Interviewer: The target is a bacterial acylphosphatase: MKHFNITITGKVQGVFFRKYTLEQAIQLGVKGFVRNEPNGNVYCEVEGEGLELQQFIEWCQKGSPMSDVAKVEIVEGVFRGFTHFTIQR

The starting binder is a nanobody: EVQLVESGGGVVQPGGSLRLSCAASGFTFSDYRTEWVRQAPGKGPEWVSSIMKSGIIVLYADSVKGRFTISRDNSKNTLYLQMNSLRPEDTALYYCARGLRGGIFIFGRPFEYSSQGTLVTVSS

Here is the predicted structure of the unmutated complex.
């Protein structure tokens, strides 16, 4: 089990990004949260196993259908033990 | 033959900046994830940062987040590390490395090649 802090830059707000992120997280069984940032970025923290996390990060590069992802910045963090995946405000 | 050649190291004061370069040859650079690894005197290797082949996905060790920026120019076969707000604990020999061929993967996996290194010394 690992923890990643992920910042996603590009045309990523107003395009249902968080909704699709939640759907991907549920499908992959990863836990954490996703939120919009005031600066236009999407920020998420995600926990899971190596393969599921890799698939989640690969999805972040694609993003939602109407998005345009320019950068996915990842920092490994300390495991927090999230029990579900949520959209935060 | 596969070659990775670093440059840009030197001696700087705390708070200073350096930009490291790594020139790659002998392989299709754009097919590979690339990484910076450092080794401080008397310590083991420490992974610093990775950048995937497209340049869209970047990863940082927590110790350098916000201070270091990894980038690549696939047209020039070159990997870069911009180091800002340098601290004495950043003193190390810095290596660039080629990861496994292919797409995205997560984490400090064994690298296939390492370079000779470029020395960065941060002291007042």
């Amino acid at each position: 089990m690992k923890h990643f802090n992920i910042t996603i830059t590009g045309k990523v707000q107003g395009v249902f990004f968080r909704k699709y992120t939640l759907e991907q997280a549920i499908q992959l069984g990863v836990k954490g949260f996703v939120r919009n940032e005031p600066n236009g970025n999407v920020y998420c923290e995600v926990e899971g196993e190596g393969l599921e996390l890799q698939q989640f990060i690969e999805w972040c590069q694609k993003g939602s259908p109407m998005s345009d992802v320019a950068k996915v910045e990842i920092v490994e963090g300390v495991f927090r033990g999230f029990t579900h995946f949520t959209i935060q405000r | 033959e596969v070659q990775l050649v670093e440059s840009g190291g030197g001696v700087v004061q705390p708070g200073g900046s350096l930009r490291l370069s790594c020139a790659a040859s002998g392989f299709t650079f754009s097919d590979y994830r690339t990484e910076w690894v450092r080794q401080a005197p008397g310590k083991g290797p420490e992974w610093v940062s990775s950048i995937m082949k497209s340049g869209i996905i970047v990863l940082y060790a927590d110790s350098v987040k916000g201070r270091f920026t990894i980038s690549r120019d696939n047209s020039k076969n070159t990997l870069y590390l911009q180091m800002n707000s340098l601290r004495p604990e950043d003193t190390a020999l810095y290596y660039c490395a080629r990861g496994l061929r292919g797409g995205i993967f997560i984490f400090g996996r064994p690298f296939e090649y390492s370079s000779q290194g470029t020395l960065v010394t941060v002291s007042s």

Where do they meet?

Designer: Binder residues 56 to 60 pair, backbone to backbone, with the target strand around Val72 and Ile74. The binder's long third loop lies against the neighbouring helix and reaches target Lys2 and Phe4. Numbering is sequential along each chain, with no antibody scheme. Every structure and outcome here is computed, and none is an experimental finding.

Interviewer: Binder Phe107 rests on that lysine and phenylalanine. What does Phe107 to Ile do to affinity?

Designer: It lowers predicted affinity. Isoleucine finds no stable contact, probably because it lacks the ring's reach. The start remains the template, meaning the best design so far.

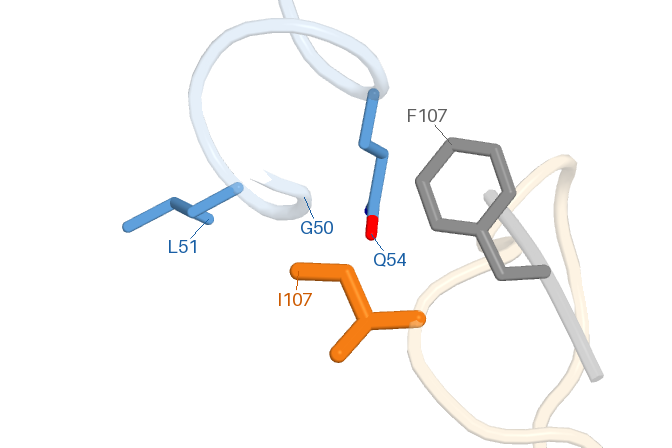
Phe107 to Ile, with the old side chain gray, the new one orange, and target Gly50, Leu51 and Gln54 blue. In every panel, a dashed line is a polar contact in that particular model; some don't hold up in repeat predictions, and the text doesn't count them.

Interviewer: Binder Ile57 sits against the target's own Ile57, Gln61 and Val72. Would I regret ordering Ile57 to Asn?

Designer: Probably; predicted binding gets far worse. The binder can't be placed reliably, so I can only infer that a polar amide suits this largely greasy patch poorly.

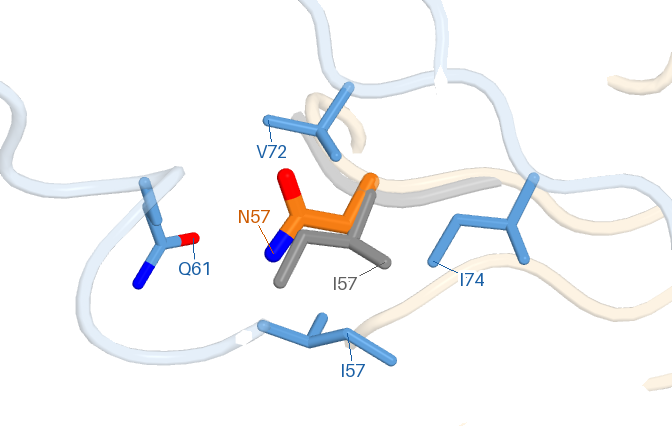
Binder Ile57 to Asn, overlaid on the earlier pose, with target Ile57, Gln61, Val72 and Ile74.

Interviewer: Binder Lys53 has no steady partner, while Ile104 touches target Ile57 and Glu58 and hydrogen-bonds through its backbone to Gln54. Should I prioritize Lys53 to Pro with Ile104 to Leu?

Designer: Yes, predicted binding rises, and both enter the template. Pro53 has no steady partner either, and Leu104 keeps the hydrogen bond but loses the packing. The contacts don't explain the gain, and neither mutation can take the credit alone.

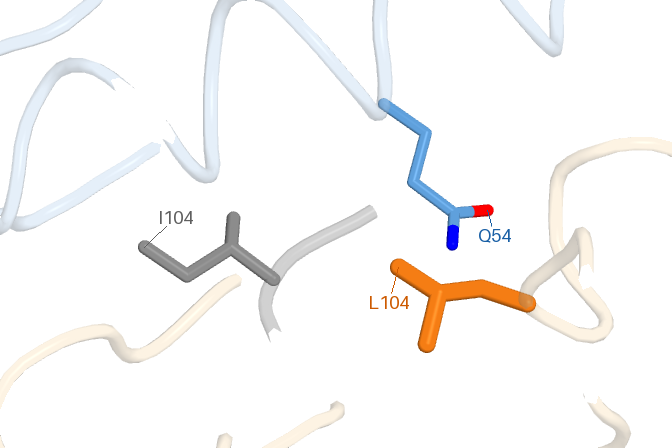
Ile104 to Leu, beside target Gln54.

Interviewer: Binder Val58 lies against target Lys71 and Glu73, its backbone paired with Val72 and Ile74. Does Val58 to Thr gain or lose affinity?

Designer: It loses a great deal of predicted affinity, and its pose is uncertain. Threonine has nearly valine's shape, so the likely cost is a hydroxyl where a methyl meets the carbon stems of those charged side chains.

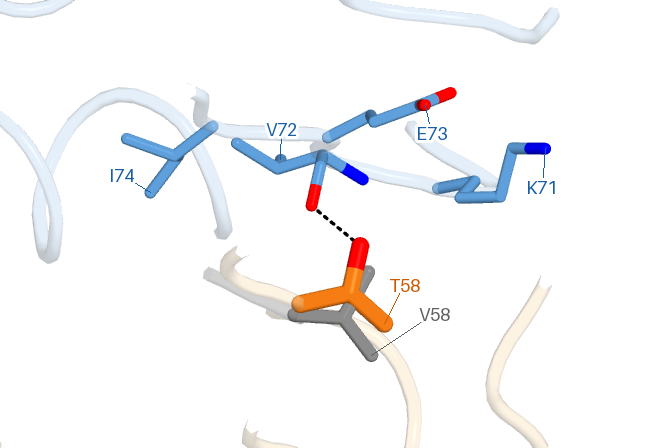
Val58 to Thr, with target Lys71 through Ile74.

Interviewer: Binder Leu59 touches target Ile74. Does Leu59 to Phe favour or disfavour the complex?

Designer: It disfavours it in the prediction. The ring still meets Ile74, but binder Tyr60 loses its packing against target Glu73, suggesting that the extra bulk disturbs its neighbour.

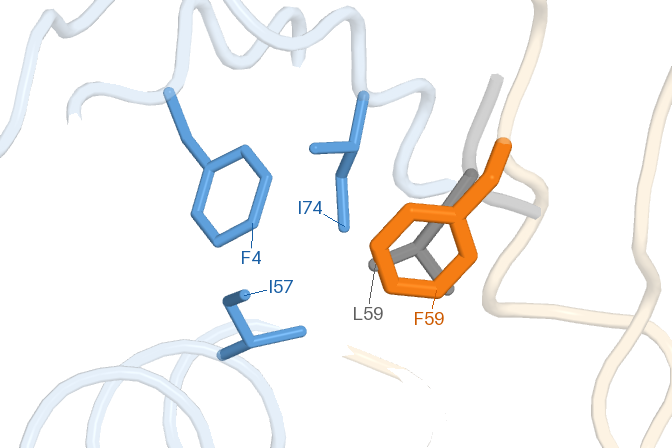
Leu59 to Phe, with target Phe4, Ile57 and Ile74.

Interviewer: Suppose Val58 to Thr, on the paired strand, comes with Gly108 to Pro, at a binder position without lasting target contact. Is that an upgrade?

Designer: No, a large predicted downgrade, with no dependable pose. The threonine alone does similar damage, so the proline's effect is unknown.

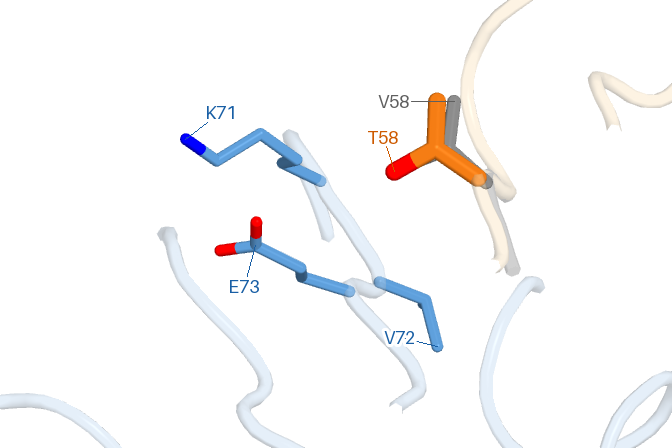
Val58 to Thr, with target Lys71, Val72 and Glu73.

Interviewer: Binder Ile56 touches target Gln61 and Lys71 and pairs with the Val72 backbone. What does Ile56 to Thr do to affinity?

Designer: It lowers computed affinity, although those contacts all persist. The smaller, more polar side chain probably buries less hydrophobic surface.

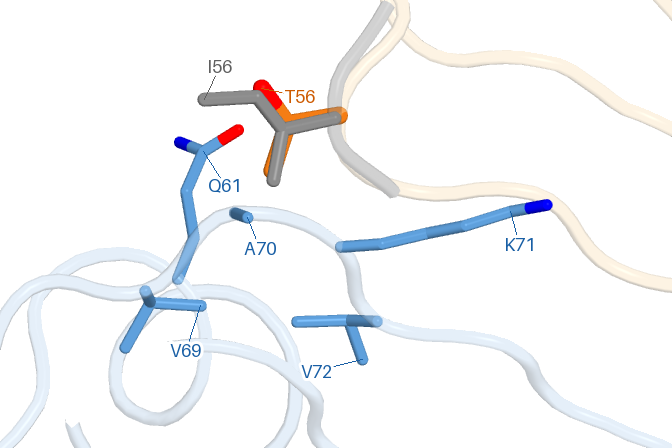
Ile56 to Thr, with target Gln61 and Val69 through Val72.

Interviewer: Would I regret ordering Gly108 to Asp, given that the glycine has no regular partner on the target?

Designer: No, predicted binding improves greatly, and Asp108 joins the template. It makes no steady contact itself, and binder Phe107 loses target Lys2, so the contacts offer no explanation. Aspartate might restrain the loop or improve longer-range electrostatics.

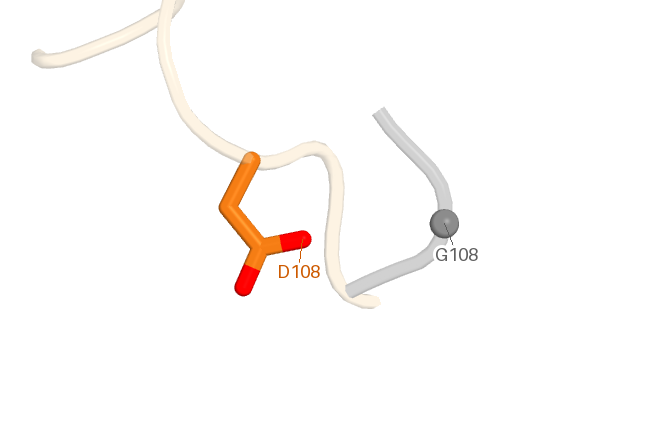
Gly108 to Asp, with no target residue near enough to draw.

Interviewer: Binder Ile56 and Val58 both lean on target Lys71. Should I prioritize Ile56 to Thr together with Val58 to Thr?

Designer: No, predicted binding falls sharply. Thr56 keeps its contacts, and backbone pairing even extends to binder Tyr60 and target Glu76. But Thr58 loses the packing against Lys71 and Glu73, and binder Gly55 loses a backbone hydrogen bond to Lys71. Pairing alone appears insufficient.

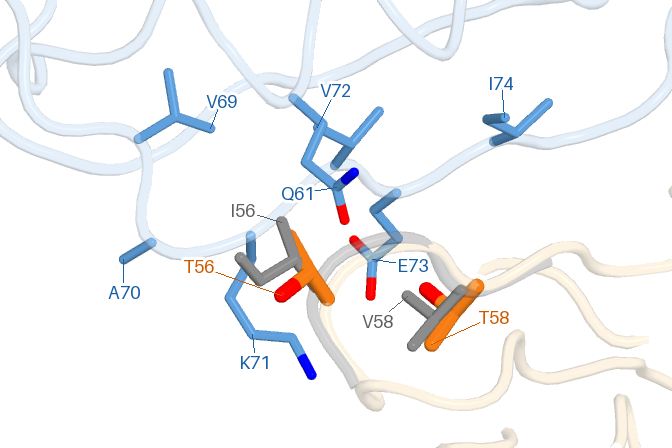
Ile56 to Thr and Val58 to Thr, with target Gln61 and Val69 through Ile74.

Interviewer: Binder Ile57 now touches target Ile57 and Gln61, while Val58 covers Lys71 and Glu73. Does Ile57 to Trp with Val58 to Ile gain or lose affinity?

Designer: It loses heavily in the prediction, and no trustworthy pose emerges. I suspect tryptophan crowds the helix, but this trial can't separate the mutations.

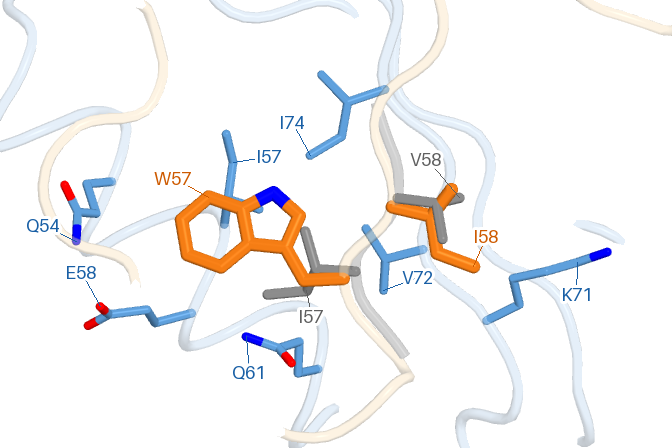
Binder Ile57 to Trp and Val58 to Ile, with target residues including Ile57, Gln61, Lys71 and Val72.

Interviewer: Binder Gly55 hydrogen-bonds to target Lys71, and Ile56 lies against Lys71 and Gln61. Is the complex favoured by Gly55 to Asp with Ile56 to Glu?

Designer: It is strongly disfavoured, as modelled. Asp55 loses the bond, and Glu56 stays paired with Val72 but packs only against Ala70. Binder Ser54 lets go of target Gln61, and Ile106 of Leu53 and Gln54, though Phe107 picks up Lys2 and Phe4. A nearby lysine apparently isn't enough to make this acidic pair fit.

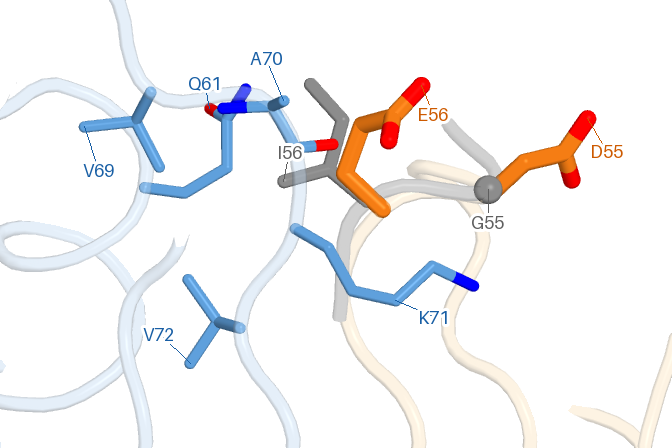
Gly55 to Asp and Ile56 to Glu, with target Gln61 and Val69 through Val72.

Interviewer: Binder Thr34 has no consistent contact with the target. Would Thr34 to Met be an upgrade?

Designer: More of a wash for predicted binding, so the template keeps threonine. Methionine doesn't engage the target either. Binder Ile106 loses target Leu53 and Gln54 at no evident cost.

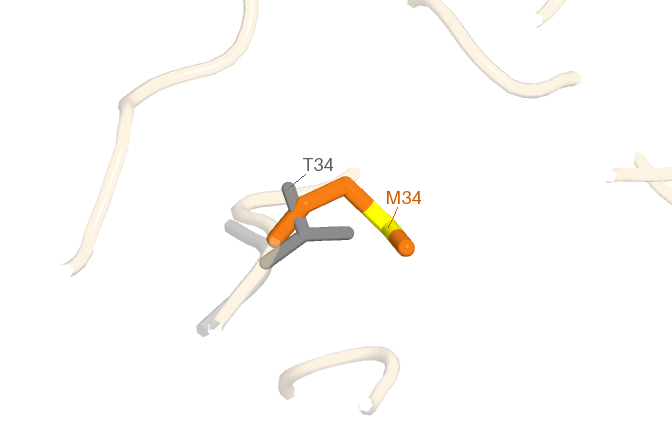
Thr34 to Met, with no target residue close enough to show.

Interviewer: What does Val58 to Tyr do, replacing the binder valine that covers target Lys71 and Glu73?

Designer: It lowers expected affinity. Tyrosine keeps the backbone pairing and Lys71 but gives up Glu73. Binder Gly55 loses its bond to Lys71 and Ile106 leaves Gln54, while Phe107 gains target Phe4. The ring may be too large to sit there without shifting the binder.

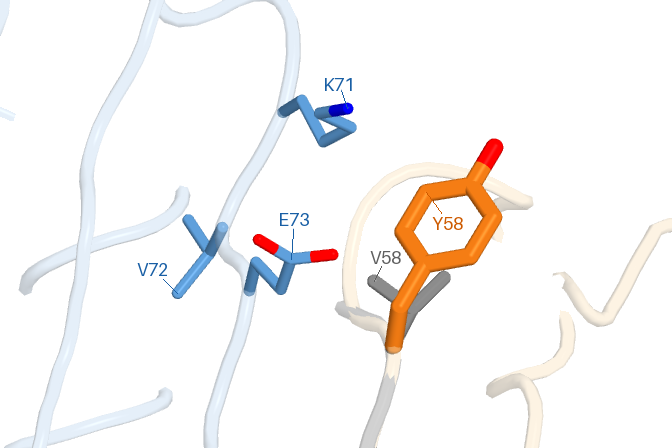
Val58 to Tyr, with target Lys71, Val72 and Glu73.

Interviewer: Would I regret ordering Ile57 to Phe, where the binder meets target Ile57 and Gln61?

Designer: Probably; modelled binding gets far worse, and the pose is unresolved. Taken with the asparagine result, that suggests this position needs a particular size and shape as well as hydrophobicity.

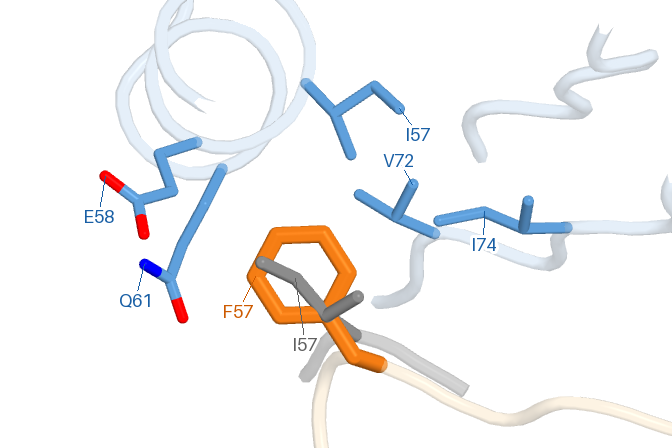
Binder Ile57 to Phe, with target Ile57, Glu58, Gln61, Val72 and Ile74.

Interviewer: Binder Ser54 hydrogen-bonds to target Gln61, and Gly55 to Lys71. Should I prioritize Ser54 to Arg with Gly55 to Glu?

Designer: No, predicted binding drops steeply. Both bonds disappear, and the arginine only grazes Gln61. Binder Ile106 also loses target Leu53, while Phe107 gains Lys2. This turn may need small residues, though either mutation could be responsible.

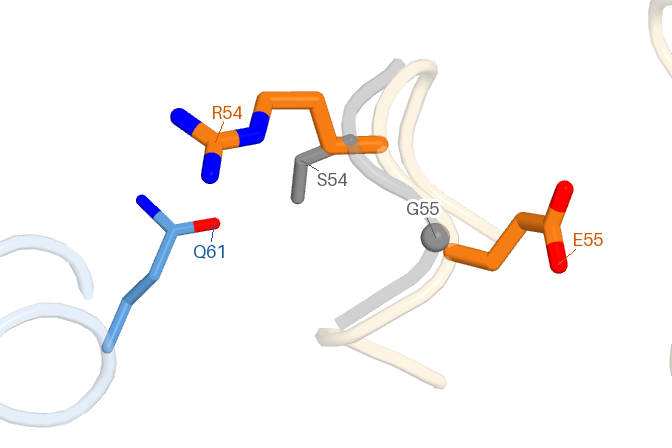
Ser54 to Arg and Gly55 to Glu, beside target Gln61.

Interviewer: Take Gly55 to Pro with Ile57 to Trp, changing the binder residues that meet target Lys71 and the helix, respectively. Is affinity gained or lost?

Designer: Much predicted affinity is lost, and there is no reliable pose to inspect. Proline could distort the turn and tryptophan could overfill its space, but neither is isolated here.

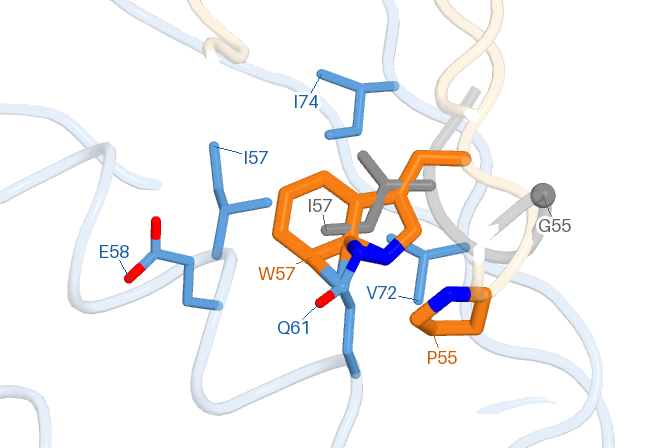
Binder Gly55 to Pro and Ile57 to Trp, with target Ile57, Glu58, Gln61, Val72 and Ile74.

Interviewer: Binder Pro110 makes no sustained target contact. Does Pro110 to Tyr favour or disfavour the complex?

Designer: Neither; predicted binding is about the same, and proline stays. Tyrosine finds no steady partner, and binder Phe107 regains target Lys2 without apparent benefit.

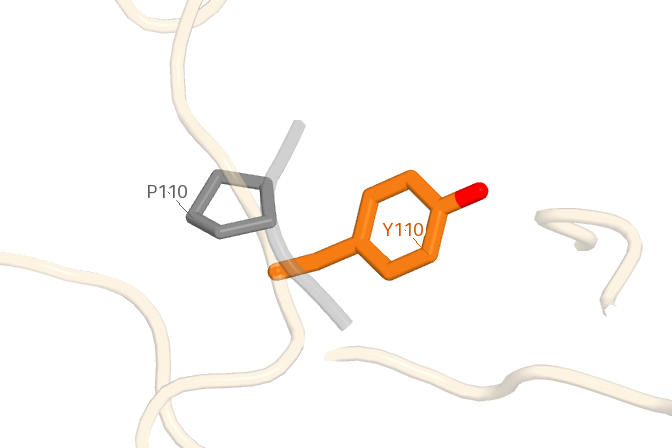
Pro110 to Tyr, with no target residue within drawing range.

Interviewer: Suppose Ile56 to Thr goes alone into the template that now carries Asp108. The isoleucine still touches target Gln61 and Lys71. Is that an upgrade?

Designer: No, again a predicted downgrade. Threonine keeps the same partners, and binder Phe107 gains target Lys2. The repeat supports a preference for hydrophobic bulk at position 56.

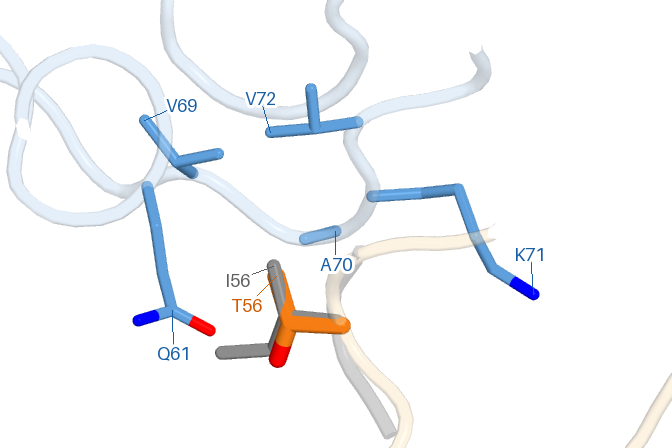
Ile56 to Thr, with target Gln61 and Val69 through Val72.

Interviewer: Binder Glu112 has no stable target contact. What does Glu112 to Asp do to affinity?

Designer: It raises predicted affinity and enters the template. Asp112 has no steady contact either, but binder Leu104 now meets target Gly50, Ile106 meets target Ile57, and Phe107 meets Lys2. The shorter side chain may help the loop settle against the target.

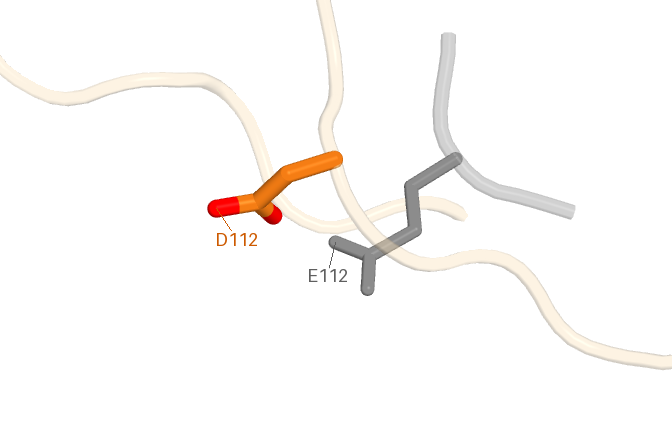
Glu112 to Asp, with no target residue near enough to draw.

Interviewer: Which design comes out best overall?

Designer: The one carrying Lys53 to Pro, Ile104 to Leu, Gly108 to Asp and Glu112 to Asp. It is predicted to bind far better than the start, with a confidently modelled interface. Its sequence is: EVQLVESGGGVVQPGGSLRLSCAASGFTFSDYRTEWVRQAPGKGPEWVSSIMPSGIIVLYADSVKGRFTISRDNSKNTLYLQMNSLRPEDTALYYCARGLRGGLFIFDRPFDYSSQGTLVTVSS

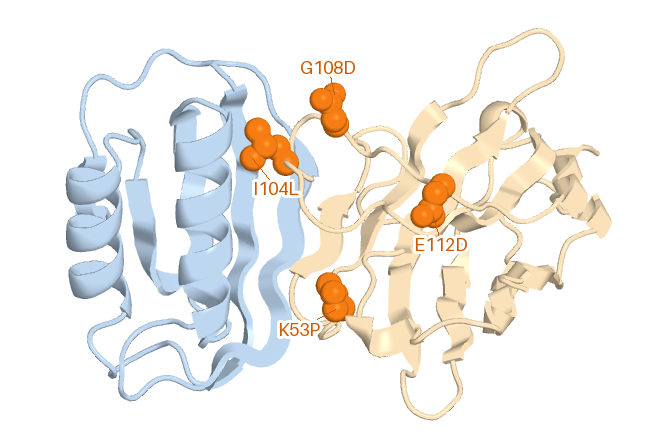
The final complex, with the target pale blue, the binder pale orange, and side chains that differ from the start as orange spheres.

Interviewer: What does this target want from a binder?

Designer: The predictions favour a binder strand paired with target Val72 and Ile74 and lined with aliphatic side chains. That means Ile56 against Gln61 and Lys71, Ile57 between the target's helix and strand, Val58 over Lys71 and Glu73, and Leu59 on Ile74. They argue against polar replacements at 56 to 58 and aromatic rings at 57 to 59. They also favour keeping small Ser54 and Gly55 for their hydrogen bonds, though that evidence comes only from paired mutations.

In the long loop, they favour hydrophobic Leu104, Phe105 and Ile106 around target Gln54, and phenylalanine over isoleucine at 107, near target Lys2. They also favour aspartate at 108 and 112, each of which improves predicted binding without steadily touching the target.